A binder at this site on a DUF1064 domain-containing protein from Burkholderia faced a mixed chemical problem: aromatic and aliphatic side chains to be covered lay beside charged residues and backbone groups that give up water at a cost. The binder was a nanobody of 116 residues, numbered sequentially along its chain rather than by an antibody convention. All structures and outcomes were computational predictions, untested by experiment.

Target sequence: RSRWFHLIQLQAAGVIRNLQLQVPFVLTDRKQRDDGTWERASKYVADFVYIDVATGKQVVEDVKSAATRKNRTYIQKRKQMLEKYDITIKEV

Starting nanobody: EVQLVESGGGLVQAGGSLGLSCSASGLLFSFSEMGWYRQAPGKQREFVARIRANGKIDYADTVKGRFTISRDNAKNTVYLQMNSLKPEDTAVYYCSSIDPSGEDYWGQGTLVTVSS

Co-folded model of the target and the binder:
Amino acid sequence: RSRWFHLIQLQAAGVIRNLQLQVPFVLTDRKQRDDGTWERASKYVADFVYIDVATGKQVVEDVKSAATRKNRTYIQKRKQMLEKYDITIKEV
Amino acid sequence: EVQLVESGGGLVQAGGSLGLSCSASGLLFSFSEMGWYRQAPGKQREFVARIRANGKIDYADTVKGRFTISRDNAKNTVYLQMNSLKPEDTAVYYCSSIDPSGEDYWGQGTLVTVSS
Repeated sequence: RSRWFHLIQLQAAGVIRNLQLQVPFVLTDRKQRDDGTWERASKYVADFVYIDVATGKQVVEDVKSAATRKNRTYIQKRKQMLEKYDITIKEV
Repeated sequence: EVQLVESGGGLVQAGGSLGLSCSASGLLFSFSEMGWYRQAPGKQREFVARIRANGKIDYADTVKGRFTISRDNAKNTVYLQMNSLKPEDTAVYYCSSIDPSGEDYWGQGTLVTVSS
């Protein structure tokens, strides 16, 4: 898969900067249930985060197939990313 | 490494105004919650204001209508404009951050003294 390689080339060319891989975003914090047990935090792990140099904007990017884009778990996390962080994920 | 550096503290007379800023580096700034806390001598650190990644703002009741938090994501800077200052506002003011991974970061603080 070549997306990582392409992003490395874009960074070398100065088109993007601060490329990071596998970046976690907390969606819901851990919380104690009525019985004293703990609900784990939920997270979305983005494939790539970088800054687009031309716009100065931070970009959250994820490599998704058409089938994966329709996955209910992904769709829920996508909605939470928009609600909590005001992030529209760039799906490639 | 994450660094939060406050500036703008000083001595001001009651009824006056003062603007604080906090420069951040090493942080996914636009995706982080930024905030201000303060600590007066002999007291616990208390919440002042926060601005979330989605732009939602909360203030402590004691500062509502007098203080304004804002952020400039292009400059990785959060601001606290303090108007109608009272002697009770005298404290060390700390910039704070919660990054997307849930990690807390704190600046070293800037002293604000409000004389009567």

Initially, the binder's Phe31 in CDR1 lay against target Phe25, Gln58, Val60 and Ile87, while Ser30 hydrogen-bonded to target Gln58. CDR2 met a target helix, and CDR3 a target strand. Each design was made from the best one so far, termed the reference, and all edits were in the binder.

## Design 1: Leu28Phe/Phe31Leu

Both edits lay in CDR1, where Leu28 grazed target Gln20, Val23, Val49 and Gln58, and Phe31 covered the patch around target Phe25. The predicted effect was much weaker binding. No reliable pose emerged. Leucine may have underfilled the aromatic site, although crowding at 28 was also possible.

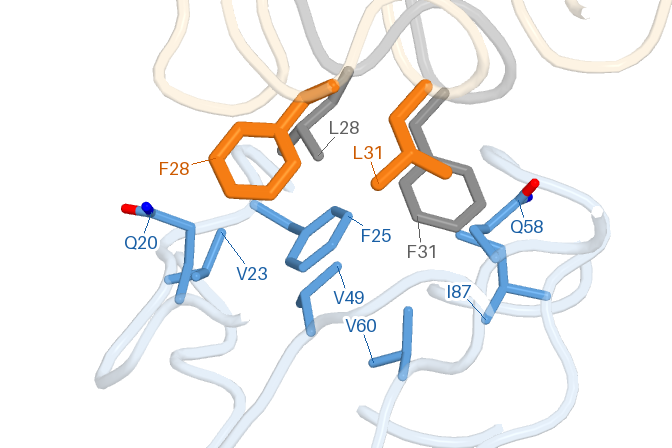
Leu28Phe/Phe31Leu near target Val23, Phe25, Val49 and Ile87, with old side chains gray, new ones orange and target residues blue. Throughout, dashed lines are the polar contacts of just the one model drawn; the text follows the consensus of the predictions, so the two can differ.

## Design 2: Leu28Glu/Ser101Gly

Leu28 bordered target Val23 and Val49, and Ser101 in CDR3 brushed target Pro24 and Val26. Compared with the reference, the pair produced far looser predicted binding. The complex was uncertain; a carboxylate beside valines or a more flexible CDR3 could have been responsible.

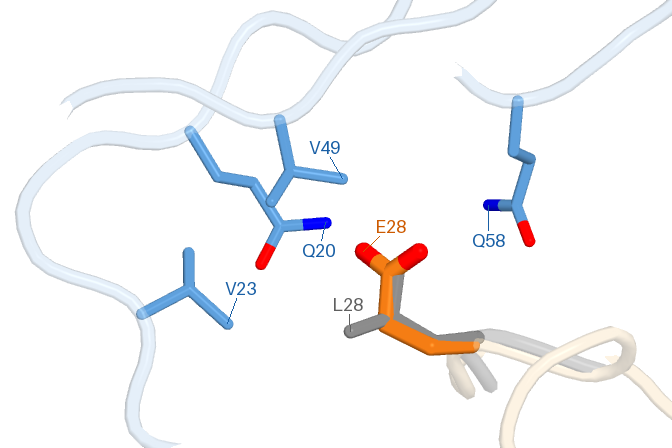
Leu28Glu, laid onto the earlier design's pose, near target Val23 and Val49.

## Design 3: Gly102Glu/Asp104Thr

In CDR3, Gly102 lightly touched target Val26, and Asp104 had no persistent contact. Computation placed this design far below the reference. It found no dependable position on the target, and such sparse original contacts did not explain the loss.

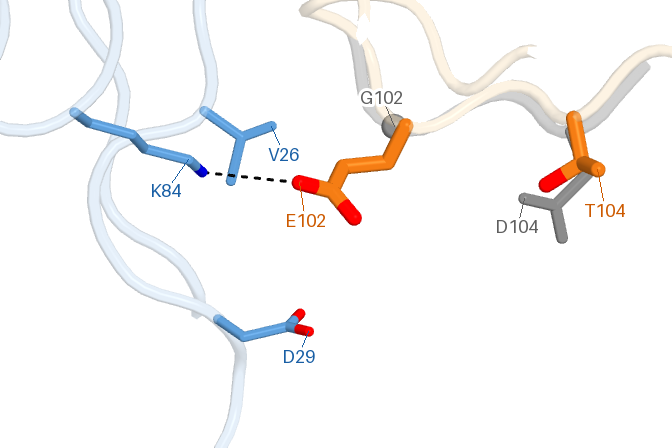
Gly102Glu/Asp104Thr with target Val26, Asp29 and Lys84.

## Design 4: Phe31Leu/Pro100Trp

Phe31 and Pro100 shared target Phe25. Pro100, in CDR3, also rested on target Tyr85 and formed a backbone-to-backbone hydrogen bond with target Val26. The variant was predicted to bind much worse, and its placement was unresolved. Shrinking one central side chain while enlarging the other may have spoiled their joint fit.

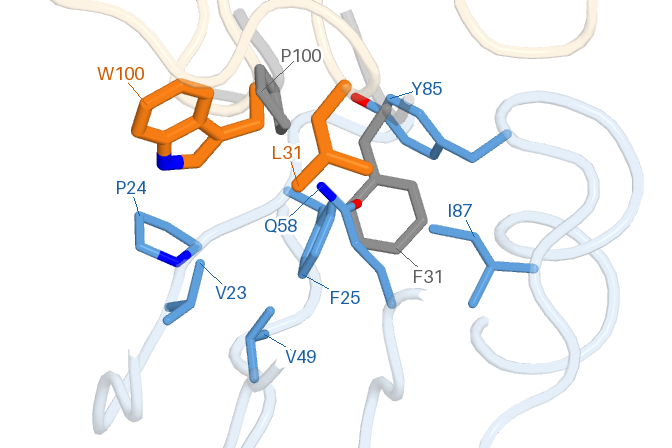
Phe31Leu/Pro100Trp with target Phe25, Tyr85 and Ile87.

## Design 5: Phe31Tyr/Asn54Tyr/Pro100Gly

These edits changed both residues lying on target Phe25, plus Asn54 in CDR2, which hydrogen-bonded to the backbone of target Glu83. The expected effect was much weaker binding. With no credible pose, a buried hydroxyl at 31, a lost amide at 54 and lost packing at 100 all remained possible causes.

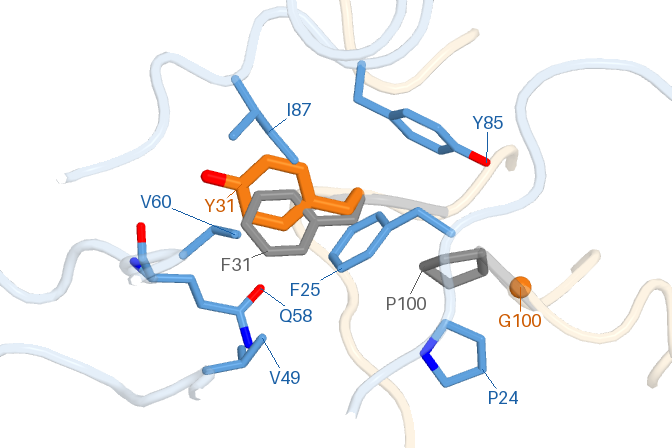
Phe31Tyr/Pro100Gly, laid onto the earlier design's pose, near target Phe25, Val60 and Tyr85.

## Design 6: Ser30Arg/Ala53Val/Asn54Asp

Ser30 bonded to target Gln58, Ala53 in CDR2 sat on target Tyr85, and Asn54 bonded to the backbone of target Glu83. Relative to the reference, these edits gave far looser modelled binding. The docking was unreliable. Aspartate lacks asparagine's hydrogen-bond donor and would have faced an acidic residue, one plausible cause among three edits.

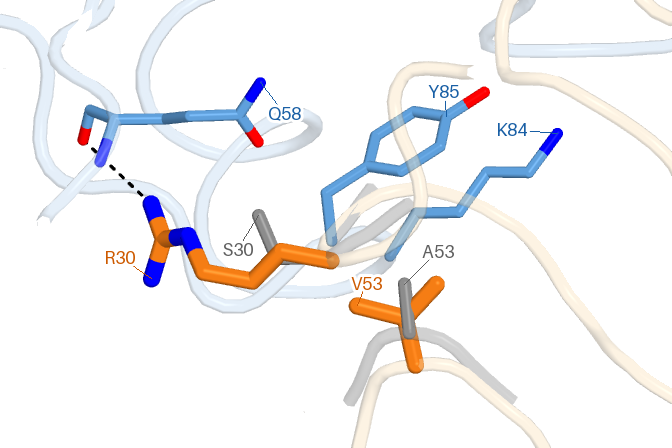
Ser30Arg/Ala53Val with target Gln58, Lys84 and Tyr85.

## Design 7: Ser30Arg/Asp104Ser

Ser30 held its hydrogen bond to target Gln58, whereas Asp104 had no regular partner. The prediction placed this design above the reference, and both edits were carried forward.

Arg30 hydrogen-bonded to the backbone of target Tyr85 and Asp86, while Ser104 stayed clear of the target. Arginine's long side chain and multiple donors suit the carbonyls exposed at a helix end, although removing the charge at 104 may also have helped. Arg30 was thus unlikely to have caused the loss in design 6 by itself.

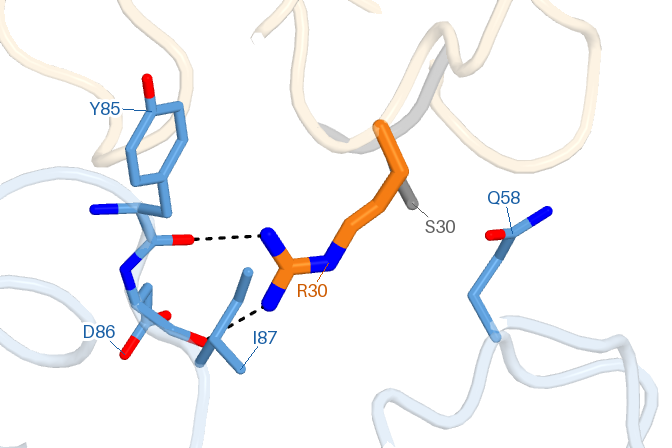
Ser30Arg with target Gln58, Tyr85, Asp86 and Ile87.

## Design 8: Arg30Leu/Lys56Tyr/Ser101Tyr

Arg30 engaged the backbone of target Tyr85 and Asp86, Lys56 in CDR2 lacked a stable contact, and Ser101 skimmed target Pro24, Val26 and Lys43. This variant was predicted to bind much worse. No arrangement was convincing. Leucine could not supply arginine's hydrogen bonds, and either tyrosine may have added crowding.

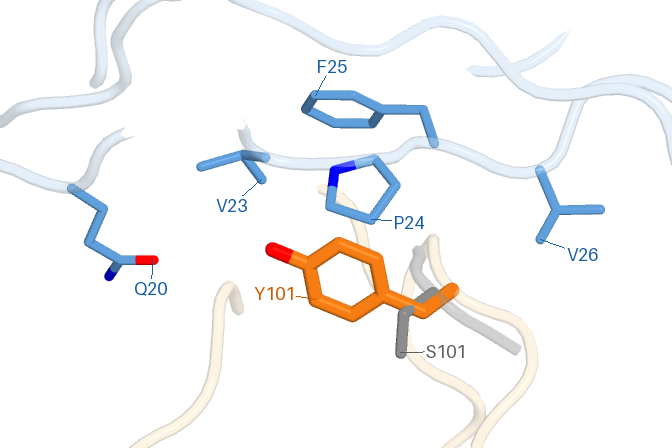
Ser101Tyr with target Val23, Pro24 and Val26.

## Design 9: Arg30Pro/Ala53Gly/Lys56Arg

Arg30 and Ala53 both met target Tyr85, through its backbone and by packing respectively, while Lys56 had no consistent partner. The computed result was much weaker binding. The pose was indeterminate, perhaps because proline removed donors and constrained CDR1 while glycine removed a packing methyl group.

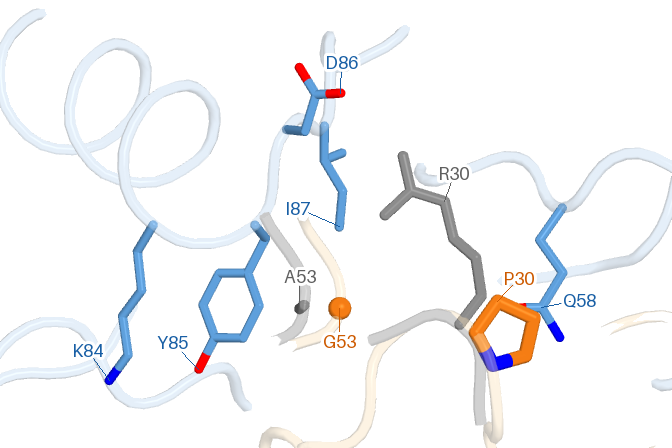
Arg30Pro/Ala53Gly with target Gln58, Tyr85 and Asp86.

## Design 10: Leu28Tyr/Arg30Gln/Asn54Asp

Leu28 lay loosely by target Val49. Arg30 and Asn54 bonded to the target backbone around the helix end, with Asn54 also resting on target Lys84. Against the reference, the edits produced far looser computed binding. No trustworthy complex formed in the model. Losing a positive charge and adding a negative one plausibly suited target Glu83 and Asp86 poorly.

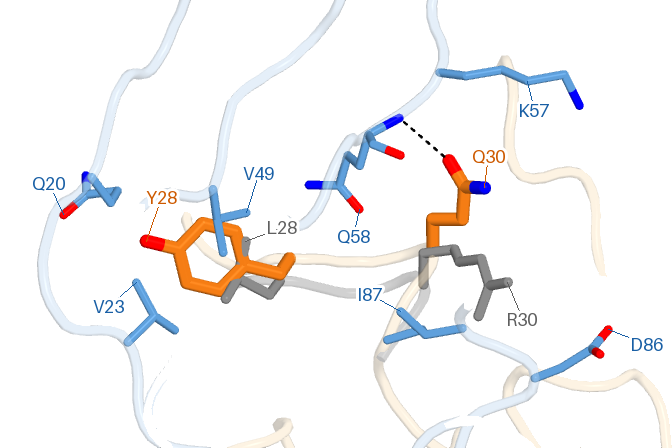
Leu28Tyr/Arg30Gln with target Val49, Gln58 and Asp86.

## Design 11: Leu28Phe/Asn54Leu

Leu28 made glancing contacts around target Val23, and Asn54 engaged target Glu83 and Lys84. Modelling put the design far below the reference, without a settled pose. Leucine resembles asparagine in size but cannot hydrogen-bond through its side chain; Phe28, shared with design 1, was also suspect.

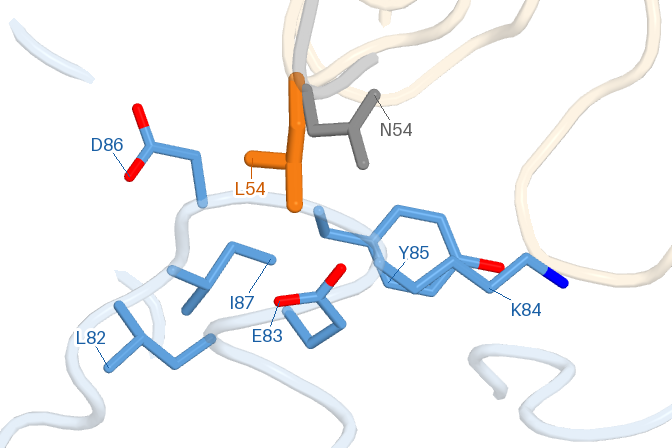
Asn54Leu, laid onto the earlier design's pose, near target Glu83 and Lys84.

## Design 12: Asn54His/Gly102Tyr

Asn54 bonded to the backbone of target Glu83, and Gly102 just reached target Val26. The variant was expected to bind far worse, and its orientation remained doubtful. Histidine can donate a hydrogen bond, but its geometry may have been unsuitable, or tyrosine too large at 102.

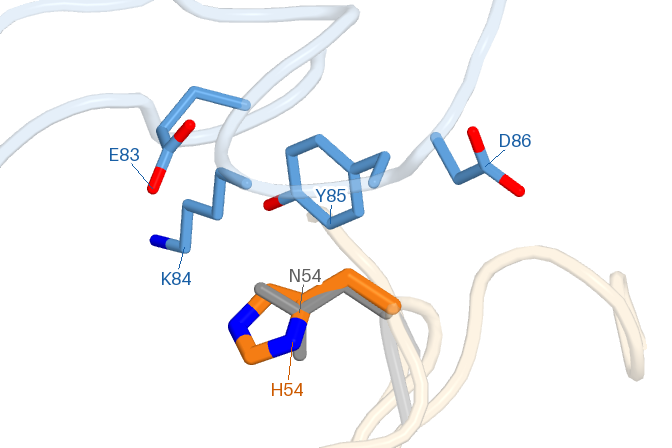
Asn54His with target Glu83, Lys84 and Tyr85.

## Design 13: Phe31Tyr/Pro100Ala

Phe31 and Pro100 together covered target Phe25, with Pro100 extending to target Tyr85. The predicted effect was much weaker binding. As in design 5, tyrosine at 31 with a smaller residue at 100 yielded no firm pose, suggesting an unwelcome hydroxyl, insufficient packing or both.

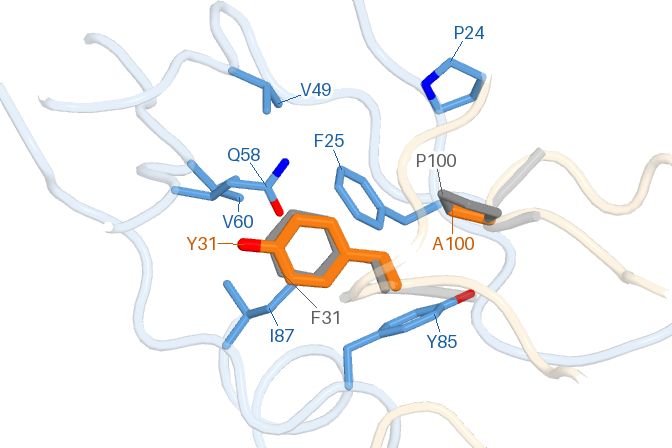
Phe31Tyr/Pro100Ala with target Phe25, Val60 and Tyr85.

## Design 14: Pro100Val/Ser101Leu

Pro100 lay on target Phe25 and Tyr85, while Ser101 only skirted target Pro24, Val26 and Lys43. Compared with the reference, the pair gave looser predicted binding.

Val100 retained target Phe25 and the backbone bond to Val26 but lost Tyr85, and Leu101 settled against target Pro24. The new peripheral packing apparently did not compensate for the lost aromatic contact.

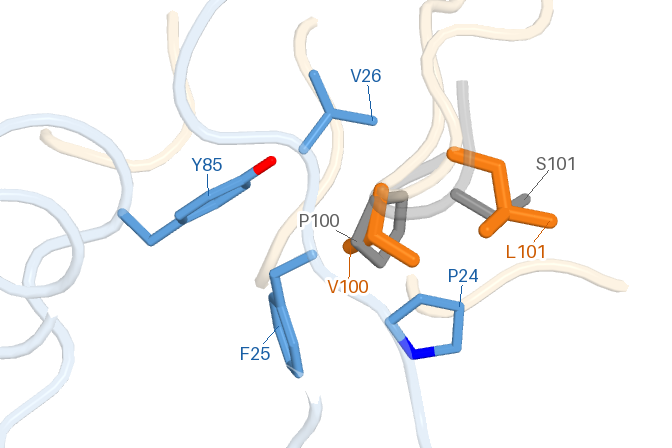
Pro100Val/Ser101Leu with target Pro24, Phe25, Val26 and Tyr85.

## Design 15: Asn54Ala/Ser101Asn/Gly102Ser

Asn54 met target Glu83 and Lys84, whereas Ser101 and Gly102 lay at the margin near target Val26. Computation ranked the design far below the reference and could not place it securely. Loss of the Asn54 amide fitted the earlier results, although the CDR3 edits could have contributed.

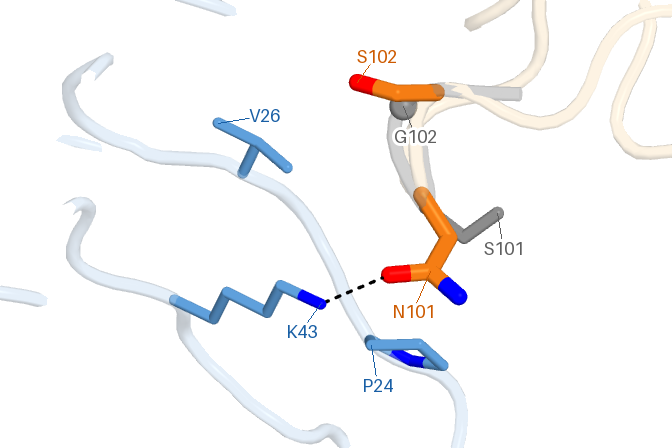
Ser101Asn/Gly102Ser with target Pro24, Val26 and Lys43.

## Design 16: Pro100Gln/Gly102Ala

Pro100 contacted target Phe25 and Tyr85 and paired with the Val26 backbone, while Gly102 grazed target Val26. The variant was predicted to bind better and became the reference.

Gln100 preserved proline's contacts, added a hydrogen bond to the backbone of target Pro24, and bonded through its own backbone to target Tyr85. Ala102 only brushed target Val26 and Asp29. Elsewhere, Leu28 gained packing on target Val49, and Phe31 on target Tyr85. Glutamine probably helped by combining packing methylenes with a polar tip, although its effect was not isolated.

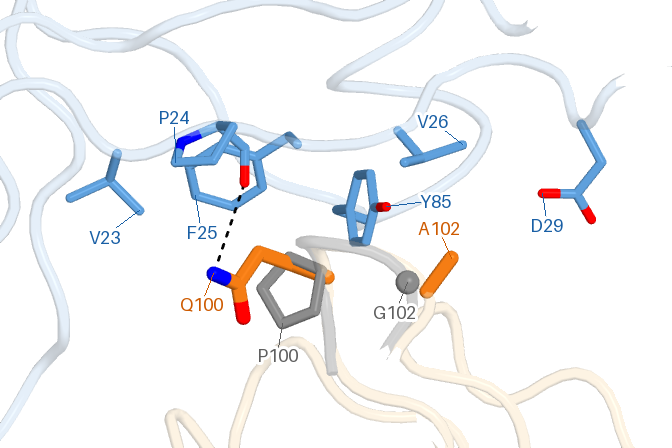
Pro100Gln/Gly102Ala with target Pro24, Phe25, Val26 and Tyr85.

## Design 17: Gly55Arg/Ser101Ala/Ala102Gly

Gly55 in CDR2 had no lasting contact, Ser101 brushed target Pro24 and Val26, and Ala102 brushed target Val26 and Asp29. The predicted effect was stronger binding, and all three edits were kept.

Arg55 found no steady partner, Ala101 and Gly102 remained marginal, and Gln100 gained packing on target Val23. The edited residues' own contacts did not explain the gain, which may have reflected a subtle change in loop shape.

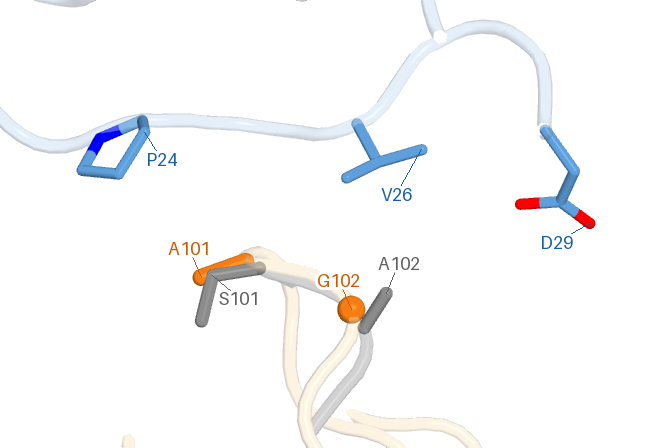
Ser101Ala/Ala102Gly with target Pro24, Val26 and Asp29.

## The resulting design and its site

Design 17 was the best overall, with a confidently modelled interface and far better predicted binding than the starting nanobody. It carried Ser30Arg/Gly55Arg/Pro100Gln/Ser101Ala/Asp104Ser.

Final nanobody: EVQLVESGGGLVQAGGSLGLSCSASGLLFRFSEMGWYRQAPGKQREFVARIRANRKIDYADTVKGRFTISRDNAKNTVYLQMNSLKPEDTAVYYCSSIDQAGESYWGQGTLVTVSS

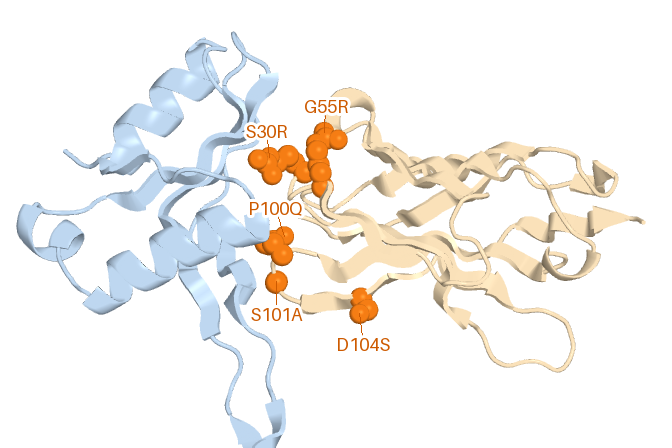
The final complex, with target pale blue, binder pale orange and side chains differing from the start as orange spheres.

The predictions favored a hydrophobic core flanked by hydrogen bonds to the target backbone. Phenylalanine at binder position 31 covered target Phe25, Val60, Tyr85 and Ile87, supported by leucine at 28 on target Val49 and alanine at 53 on target Tyr85. Position 100 was best served by glutamine, which reached both target aromatics and bonded to the backbone of Pro24 and Val26. At the helix end, the preferred residues were donors: arginine at 30 for the backbone of target Tyr85 and Asp86, and asparagine at 54 for that of target Glu83. Binder Lys56 also formed a salt bridge with Glu83 in the final model.

Since edits always came in groups, the cautions applied to combinations. The predictions disfavored designs that replaced Leu28, Phe31, Ala53 or Asn54, gave up Arg30, introduced acidic residues, or put large side chains at 101 and 102, where alanine and glycine sufficed.